Client: My target is gamma-glutamylcyclotransferase from Clostridium, with this sequence: MIHPTEEKKVFVYGSLREGFFNYDKYLKNKVSPASLGEVNGKLFHLSHKGYPALLDGEDTVIGEIMTLKDFYEDIVSLDQMEGFRSFEDISINEYIRTTINVKNLETKAIENCYVYKYVDDNDKNFNSHAIYIHHGDWKKYMNSL

The starting design is a 67-residue minibinder: QRSIMDAITEALRNLLEKIRRHGASRSSSSRRSRGRRSDADEDAERKIRQKLEYIMWLLRKARRQQQ

The two are predicted to dock like this:
């Protein structure tokens, strides 16, 4: 079993998932094949924006693990798309890039991945427009529309 | 009673207004405050682009359902 310590992995749970509107532009041809994964958290659809928010929580949230072939170049593009600008000044971020332990549902291994968590404190419309996704799967939610 | 097509139309109207407001702000002579313009302009443009991508995805989905 190859240990992924030198691989740079991302966990995506929203519009970056295969079949959704940011995958082709930002990840297609830049990543390994996706594996299904799950994390602990709490997932919302932002009806005012059209993409999801991952917050801390105790629910199971479903997403995809992907390995970036050229992490340092590609992570800059993802940061820009997600509106992550600063580790030091959270008030200017839409999402913040951090890490999370992901259970790979194919291998059963726990993998540490980069993830973009939503900064709901910066969104005055969160409480009035966020739709809780109790089953934790944004792809399932969007396909049910 | 709203359809997916009505939701798309309303989202498009909202997006076009955001683009118009952003374009008017950039063309104003008062935008000589370069630092403030640069930060706000980049953020606004990013959000407009993401909303457009969402709308296009909705349009493709609606077309598949009705054809």
């Amino acid at each position: 079993m190859i240990h992924p310590t030198e691989e740079k992995k991302v966990f995506v749970y929203g519009s970056l998932r295969e079949g959704f509107f940011n995958y082709d532009k930002y990840l297609k041809n830049k990543v390994s094949p996706a594996s299904l994964g799950e994390v602990n958290g709490k997932l919302f659809h932002l009806s005012h924006k059209g993409y999801p928010a991952l917050l801390d929580g105790e629910d199971t949230v479903i997403g995809e693990i992907m390995t970036l072939k050229d992490f340092y170049e590609d992570i800059v593009s993802l940061d820009q798309m997600e509106g992550f600008r600063s580790f030091e000044d959270i008030s200017i971020n839409e999402y913040i890039r951090t890490t999370i332990n992901v259970k790979n549902l194919e291998t059963k291994a726990i993998e540490n991945c980069y993830v973009y968590k939503y900064v709901d404190d910066n969104d005055k419309n969160f409480n009035s427009h966020a739709i809780y996704i109790h089953h934790g799967d944004w792809k399932k939610y969007m396909n049910s529309l | 009673q709203r359809s997916i097509m009505d939701a798309i139309t309303e989202a498009l109207r909202n997006l076009l207004e955001k683009i118009r407001r952003h374009g008017a702000s950039r063309s104003s002579s008062s935008r000589r405050s370069r630092g403030r313009r640069s930060d706000a302009d980049e953020d606004a443009e990013r959000k407009i682009r993401q909303k457009l991508e969402y709308i296009m995805w909705l349009l493709r989905k609606a077309r598949r359902q009705q054809q």

How does it sit on the target?

Consultant: Its second helix forms the interface. Binder R46 lies by target M81 and E94, while binder Q50, Y54 and W57 cover the region around target F21, N22 and M142. Farther along, binder K61 and Q65 reach the target's last residue, L145. All the structures and outcomes here are computed predictions, untested by experiment.

Client: What does W57V do?

Consultant: Binder W57 rests against target F20, F21 and M142 and hydrogen-bonds to the backbone of G19. The mutation is predicted to be severely damaging. The variant has no reliable pose, probably because valine can neither cover that hydrophobic patch nor donate the hydrogen bond.

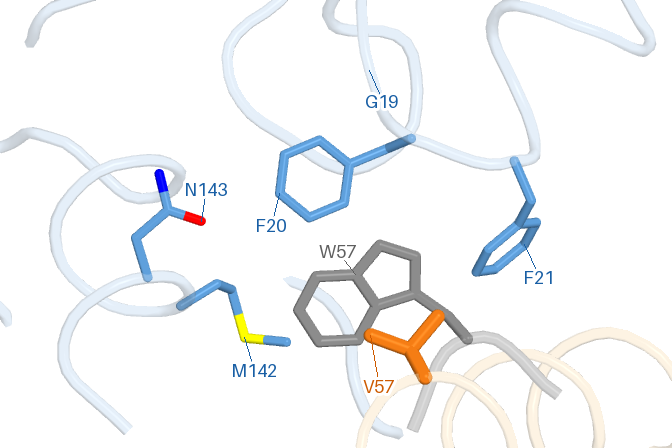
W57V beside target G19, F20, F21 and M142, with the old side chain gray, the new one orange and target residues blue. Dashes in these pictures mark polar contacts in a single prediction; the text counts only contacts that most of the models share.

Client: And Q50N?

Consultant: Binder Q50 hydrogen-bonds to target N22 and touches M81. Predicted affinity falls, and the binder cannot be placed with confidence. Asparagine keeps the amide but is a carbon shorter, so reach may matter.

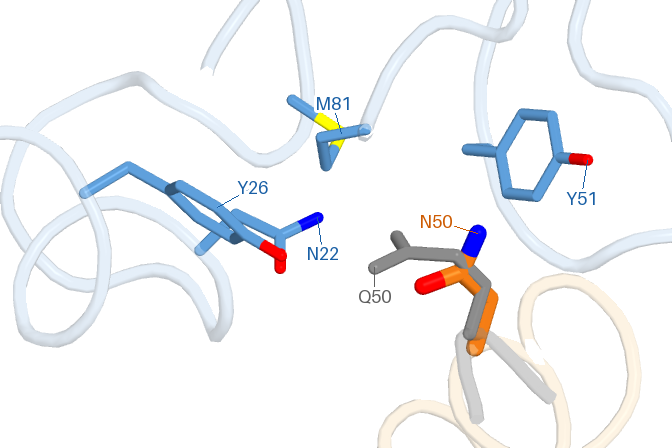
Q50N with target N22, Y26, Y51 and M81.

Client: How about R46V+W57L?

Consultant: Binder R46 forms a salt bridge with target E94, contacts M81 and G83, and hydrogen-bonds to the M81 backbone; binder W57 covers the hydrophobic patch. This variant scores below the start and has no dependable pose. Both replacements are smaller and give up polar interactions, so either could be responsible.

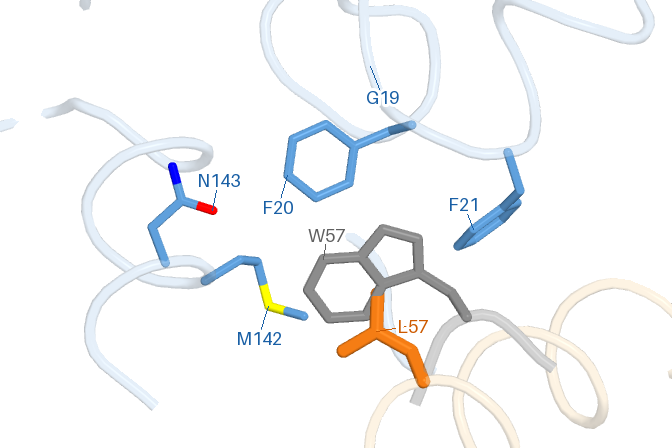
W57L with target G19, F20, F21 and M142.

Client: What about Q50S+W57V?

Consultant: These replace the binder's glutamine at target N22 and its tryptophan at target F20 and F21. The modelled interaction gets much weaker, with no trustworthy placement. W57V alone has a similar outcome, so serine's share is unknown. The start remains the running best.

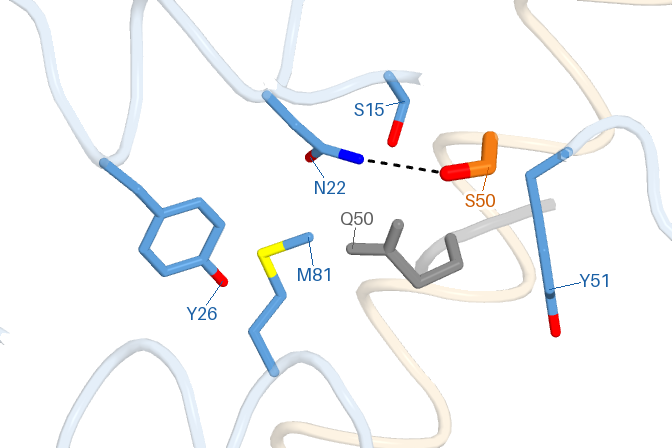
Q50S among target S15, N22, Y51 and M81.

Client: What happens with N14F?

Consultant: Binder N14, on the first helix, makes no consistent contact with the target. The mutation is predicted to be advantageous and is carried forward. The phenylalanine lies against target H48, N125 and H129, suggesting that a large ring bridges the gap and brings this helix into the interface.

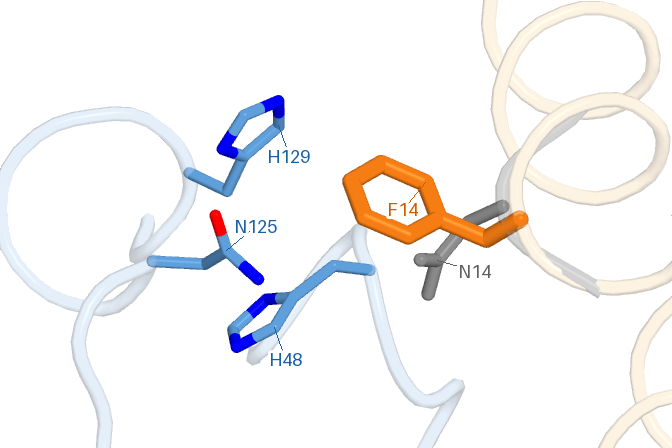
N14F near target H48, N125 and H129, with the old binder laid onto the new pose.

Client: And F14N+K61I?

Consultant: The first mutation removes that ring from target H48 and H129. The second replaces binder K61, which touches target N143 and L145 and hydrogen-bonds to their backbones. The pair underperforms the running best in silico. Binder N14 only grazes target H48, and binder I61 finds no lasting partner. Both losses plausibly contribute.

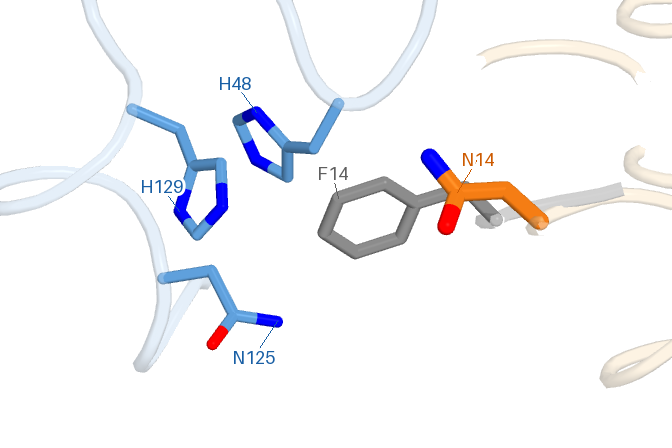
F14N with target H48, N125 and H129.

Client: How does Y54I fare?

Consultant: Binder Y54 sits against target F21, H45, G50 and M142, with a hydrogen bond to H45. The change is predicted to be tolerated, without gain, so tyrosine stays. Isoleucine retains all those neighbors except H45, which suggests that nonpolar filling matters more here than the hydrogen bond.

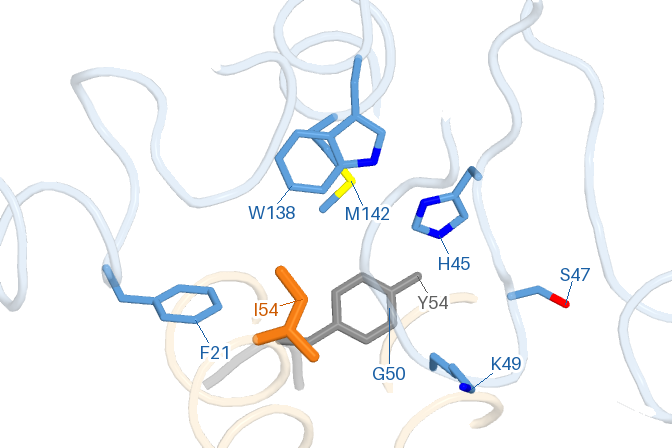
Y54I among target F21, H45, G50 and M142.

Client: What about S29A+K51M?

Consultant: Binder S29 is a loop residue with no regular target partner, and binder K51 hydrogen-bonds to the backbone of target H48. Predicted affinity rises, and both mutations join the running best. The alanine remains out of contact, while the methionine leans on target H48 and K49. Replacing a positive charge with a nonpolar chain beside a target lysine is a plausible reason, though neither mutation is assessed alone.

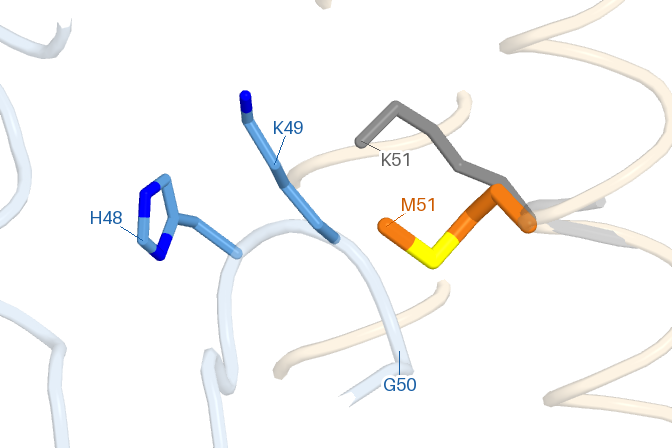
K51M beside target H48, K49 and G50.

Client: What comes of E53I+K61D?

Consultant: Binder E53 touches target F21, and binder K61 holds the backbone of target N143 and L145. The variant scores far below the running best, and its pose is uncertain. Aspartate cannot donate lysine's hydrogen bonds and may be repelled by the oxygens at the target's chain end, but E53I could also contribute.

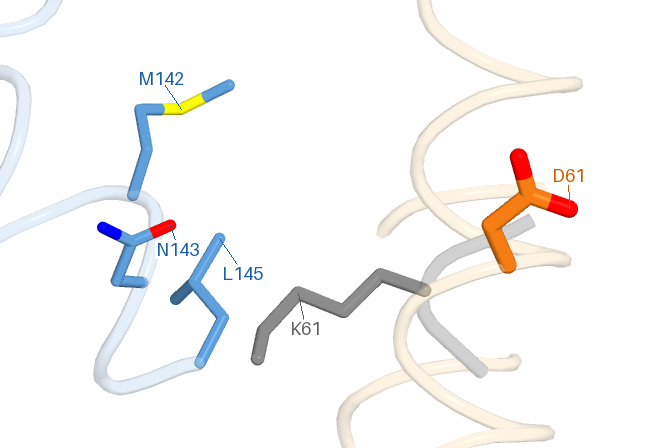
K61D near target M142, N143 and L145, with the variant laid onto the earlier design's pose.

Client: And D41S?

Consultant: Binder D41 is on the second helix but does not consistently meet the target. Predicted affinity is essentially unchanged, and the mutation is not kept. Serine finds no partner either, as would fit a position outside the interface.

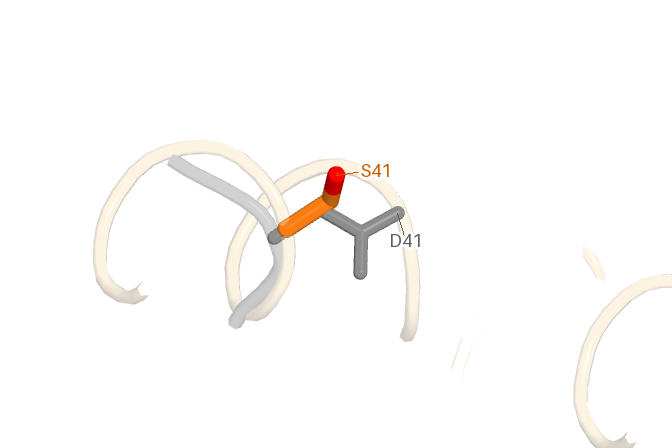
D41S, with no target residue close enough to draw.

Client: What does F14T+Q50R do?

Consultant: In the running best, binder F14 touches target H48 and H129, while binder Q50 hydrogen-bonds to target N22 and lies against Y51. Predicted affinity falls sharply. Threonine keeps only H48. Arginine still touches Y51 and gains a salt bridge to target E82 and a hydrogen bond to the M81 backbone, but loses N22. Elsewhere, binder E53 pairs with target K25, and binder Y54 leaves target F21. The new polar contacts apparently cannot repay the losses, though the blame cannot be divided between the mutations.

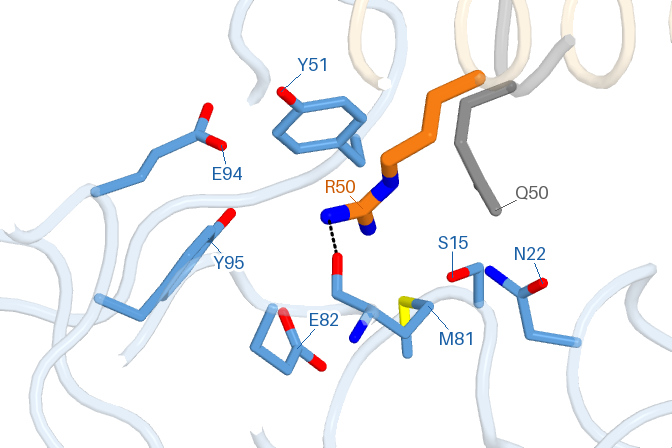
Q50R among target N22, Y51, M81 and E82.

Client: How about E42D?

Consultant: Binder E42 has no stable target contact at this stage. The variant scores level with the running best, so glutamate stays. Aspartate keeps the charge and is likewise unengaged, which probably explains the result.

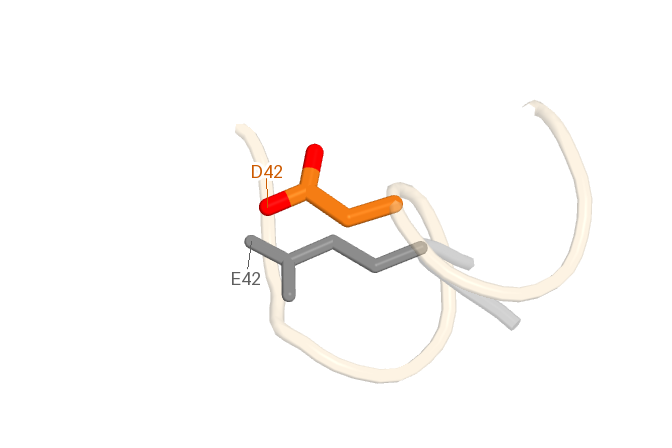
E42D, with no target residue near enough to show.

Client: And K47L+E53G?

Consultant: Binder K47 only brushes target E94, and binder E53 rests on target F21. The modelled interaction gets stronger, making this the running best. Leucine settles against target K49 and Y51, while glycine hardly reaches F21. Binder M51 loses target H48, but binder D39 and E42 gain salt bridges to target R85. Another lysine-to-nonpolar swap beside target K49 may help, as may the new bridges, but the two mutations are not separated.

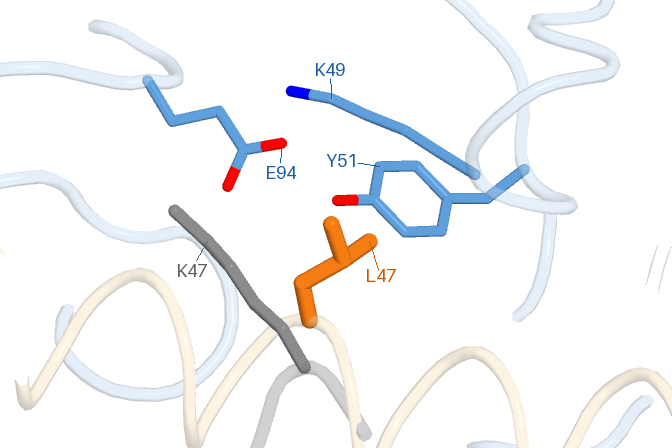
K47L with target K49, Y51 and E94.

Client: What happens with K18Y?

Consultant: Binder K18, on the first helix, has no persistent target partner. The variant underperforms in silico and is dropped. Tyrosine makes no steady contact either. Binder I4 loses its contact with target L145, but the local contacts do not explain the result.

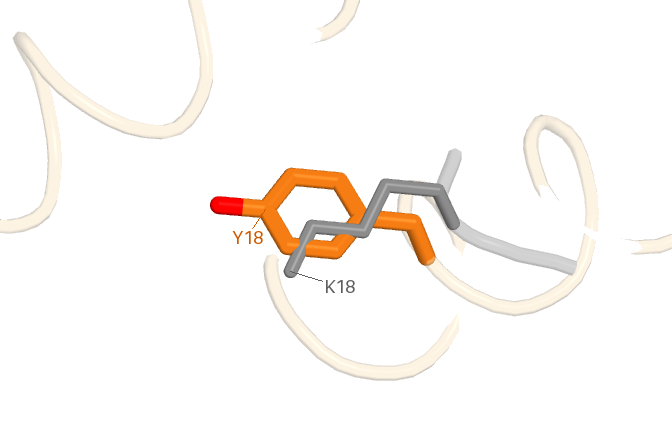
K18Y, with no target residue within drawing distance.

Client: What about D39I+Q65R?

Consultant: Binder D39 lies against target R85, with a salt bridge and a hydrogen bond from its own backbone. Binder Q65 hydrogen-bonds to the backbone of target L145. Predicted affinity holds about steady, and neither mutation is adopted. Isoleucine touches target R85 and I92, perhaps offsetting the lost bridge. Arginine preserves the bond to target L145, although binder K61 loses its own.

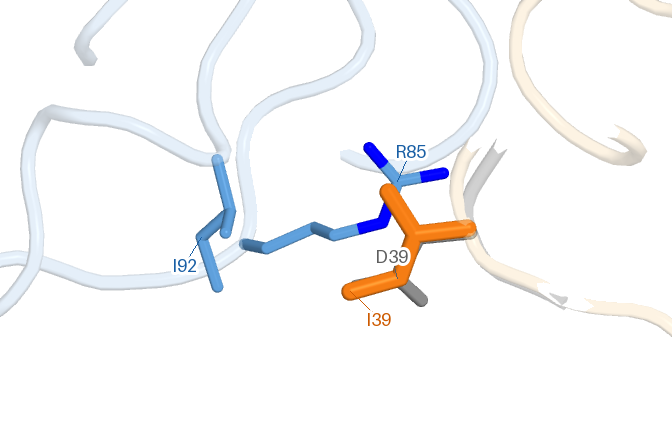
D39I beside target R85 and I92.

Client: How does R2P+E42D fare?

Consultant: Binder R2 skims target S47, I131, Y141 and L145, and binder E42 now pairs with target R85. The variant is predicted to be tolerated, leaving the running best as it is. Proline just reaches L145, and aspartate only grazes R85. That salt bridge seems dispensable, possibly because neighboring binder acids also engage the arginine.

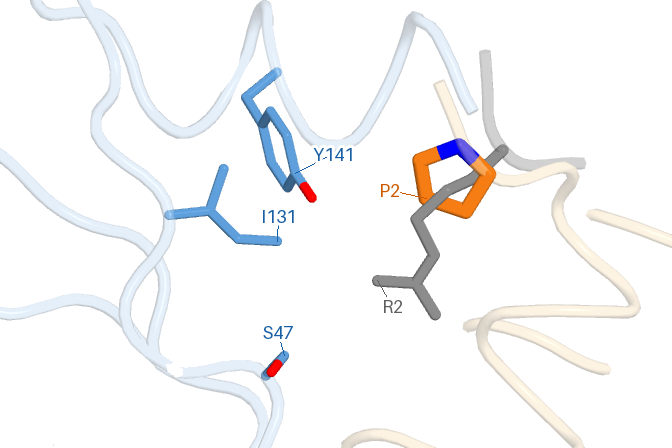
R2P near target S47, I131 and Y141.

Client: And A44Y+L47Y?

Consultant: Binder A44 has no regular contact, while binder L47 lies on target K49 and Y51. The pair scores about the same as the running best and is not retained. Binder Y44 stays unengaged. Binder Y47 keeps target K49 and trades Y51 for a hydrogen bond to the H48 backbone, perhaps an even exchange.

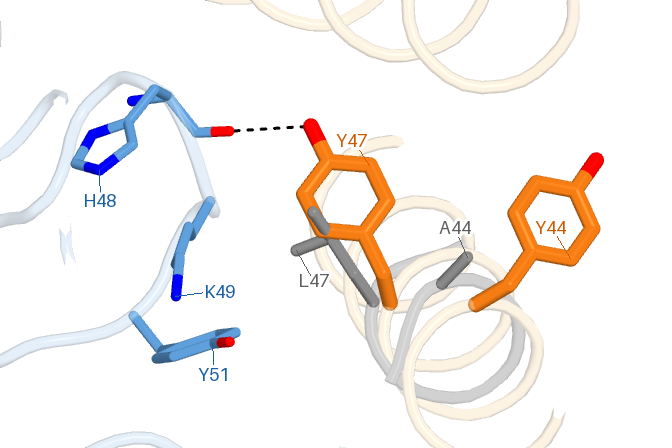
L47Y and A44Y with target H48, K49 and Y51.

Client: What does K61L do?

Consultant: Binder K61 contacts target N143 and L145 and hydrogen-bonds to both backbones. The mutation is predicted to be damaging, so lysine stays. Leucine makes only glancing contact with target M142 and L145. Distant contacts shift too, with binder E42 losing target R85 and binder K18 gaining a bond to the backbone of target H48. Like isoleucine and aspartate, leucine has no side-chain donor, which suggests that hydrogen bonding matters here.

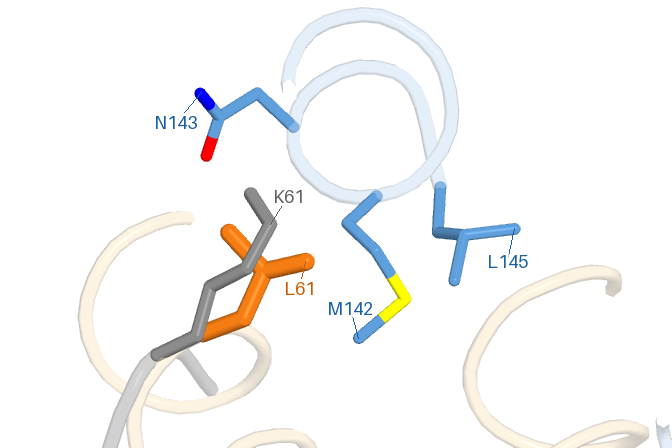
K61L beside target M142, N143 and L145.

Client: How about R2P+L47Y?

Consultant: Binder R2 lightly touches the target around Y141 and L145, and binder L47 rests on target K49 and Y51. The modelled interaction is about as strong as before, and the running best stands. Proline's contacts are marginal, while tyrosine again meets target K49 and bonds to the H48 backbone. Both positions appear to allow some variety.

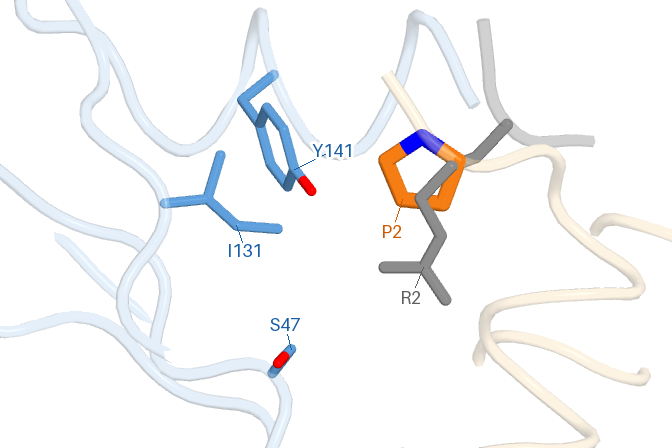
R2P with target S47, I131 and Y141.

Client: Which design is best overall?

Consultant: The one carrying N14F+S29A+K47L+K51M+E53G. It scores far above the start and has a confidently predicted interface. Its sequence is: QRSIMDAITEALRFLLEKIRRHGASRSSASRRSRGRRSDADEDAERLIRQMLGYIMWLLRKARRQQQ

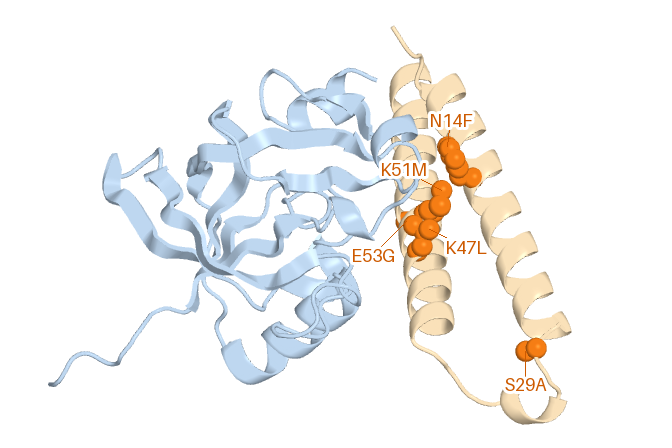
The final complex, with the target pale blue, the binder pale orange and side chains that differ from the start as orange spheres.

Client: So what does this target want from a binder?

Consultant: The predictions favor a helix anchored by binder W57, Q50 and K61. That means a broad aromatic over target F20, F21 and M142 that also bonds to G19, an amide long enough to reach target N22, and a positive hydrogen-bond donor at target N143 and L145. They also favor an aromatic at binder position 14, against target H48 and H129. Binder position 54 accepts either tyrosine or isoleucine.

On the evidence of paired mutations, uncharged, largely nonpolar side chains seem to suit binder positions 47 and 51 better than lysines do, next to target K49. Binder R46 pairs with target E94, and binder D39, E42 and D43 with target R85, though D39 or E42 can be replaced with little predicted effect.

The predictions argue against smaller aliphatic residues at binder position 57, shortening Q50, removing the donor at 61 and, for unclear reasons, tyrosine at 18. Arginine at 50 also deserves caution, since new salt bridges need not make up for a disturbed central interface.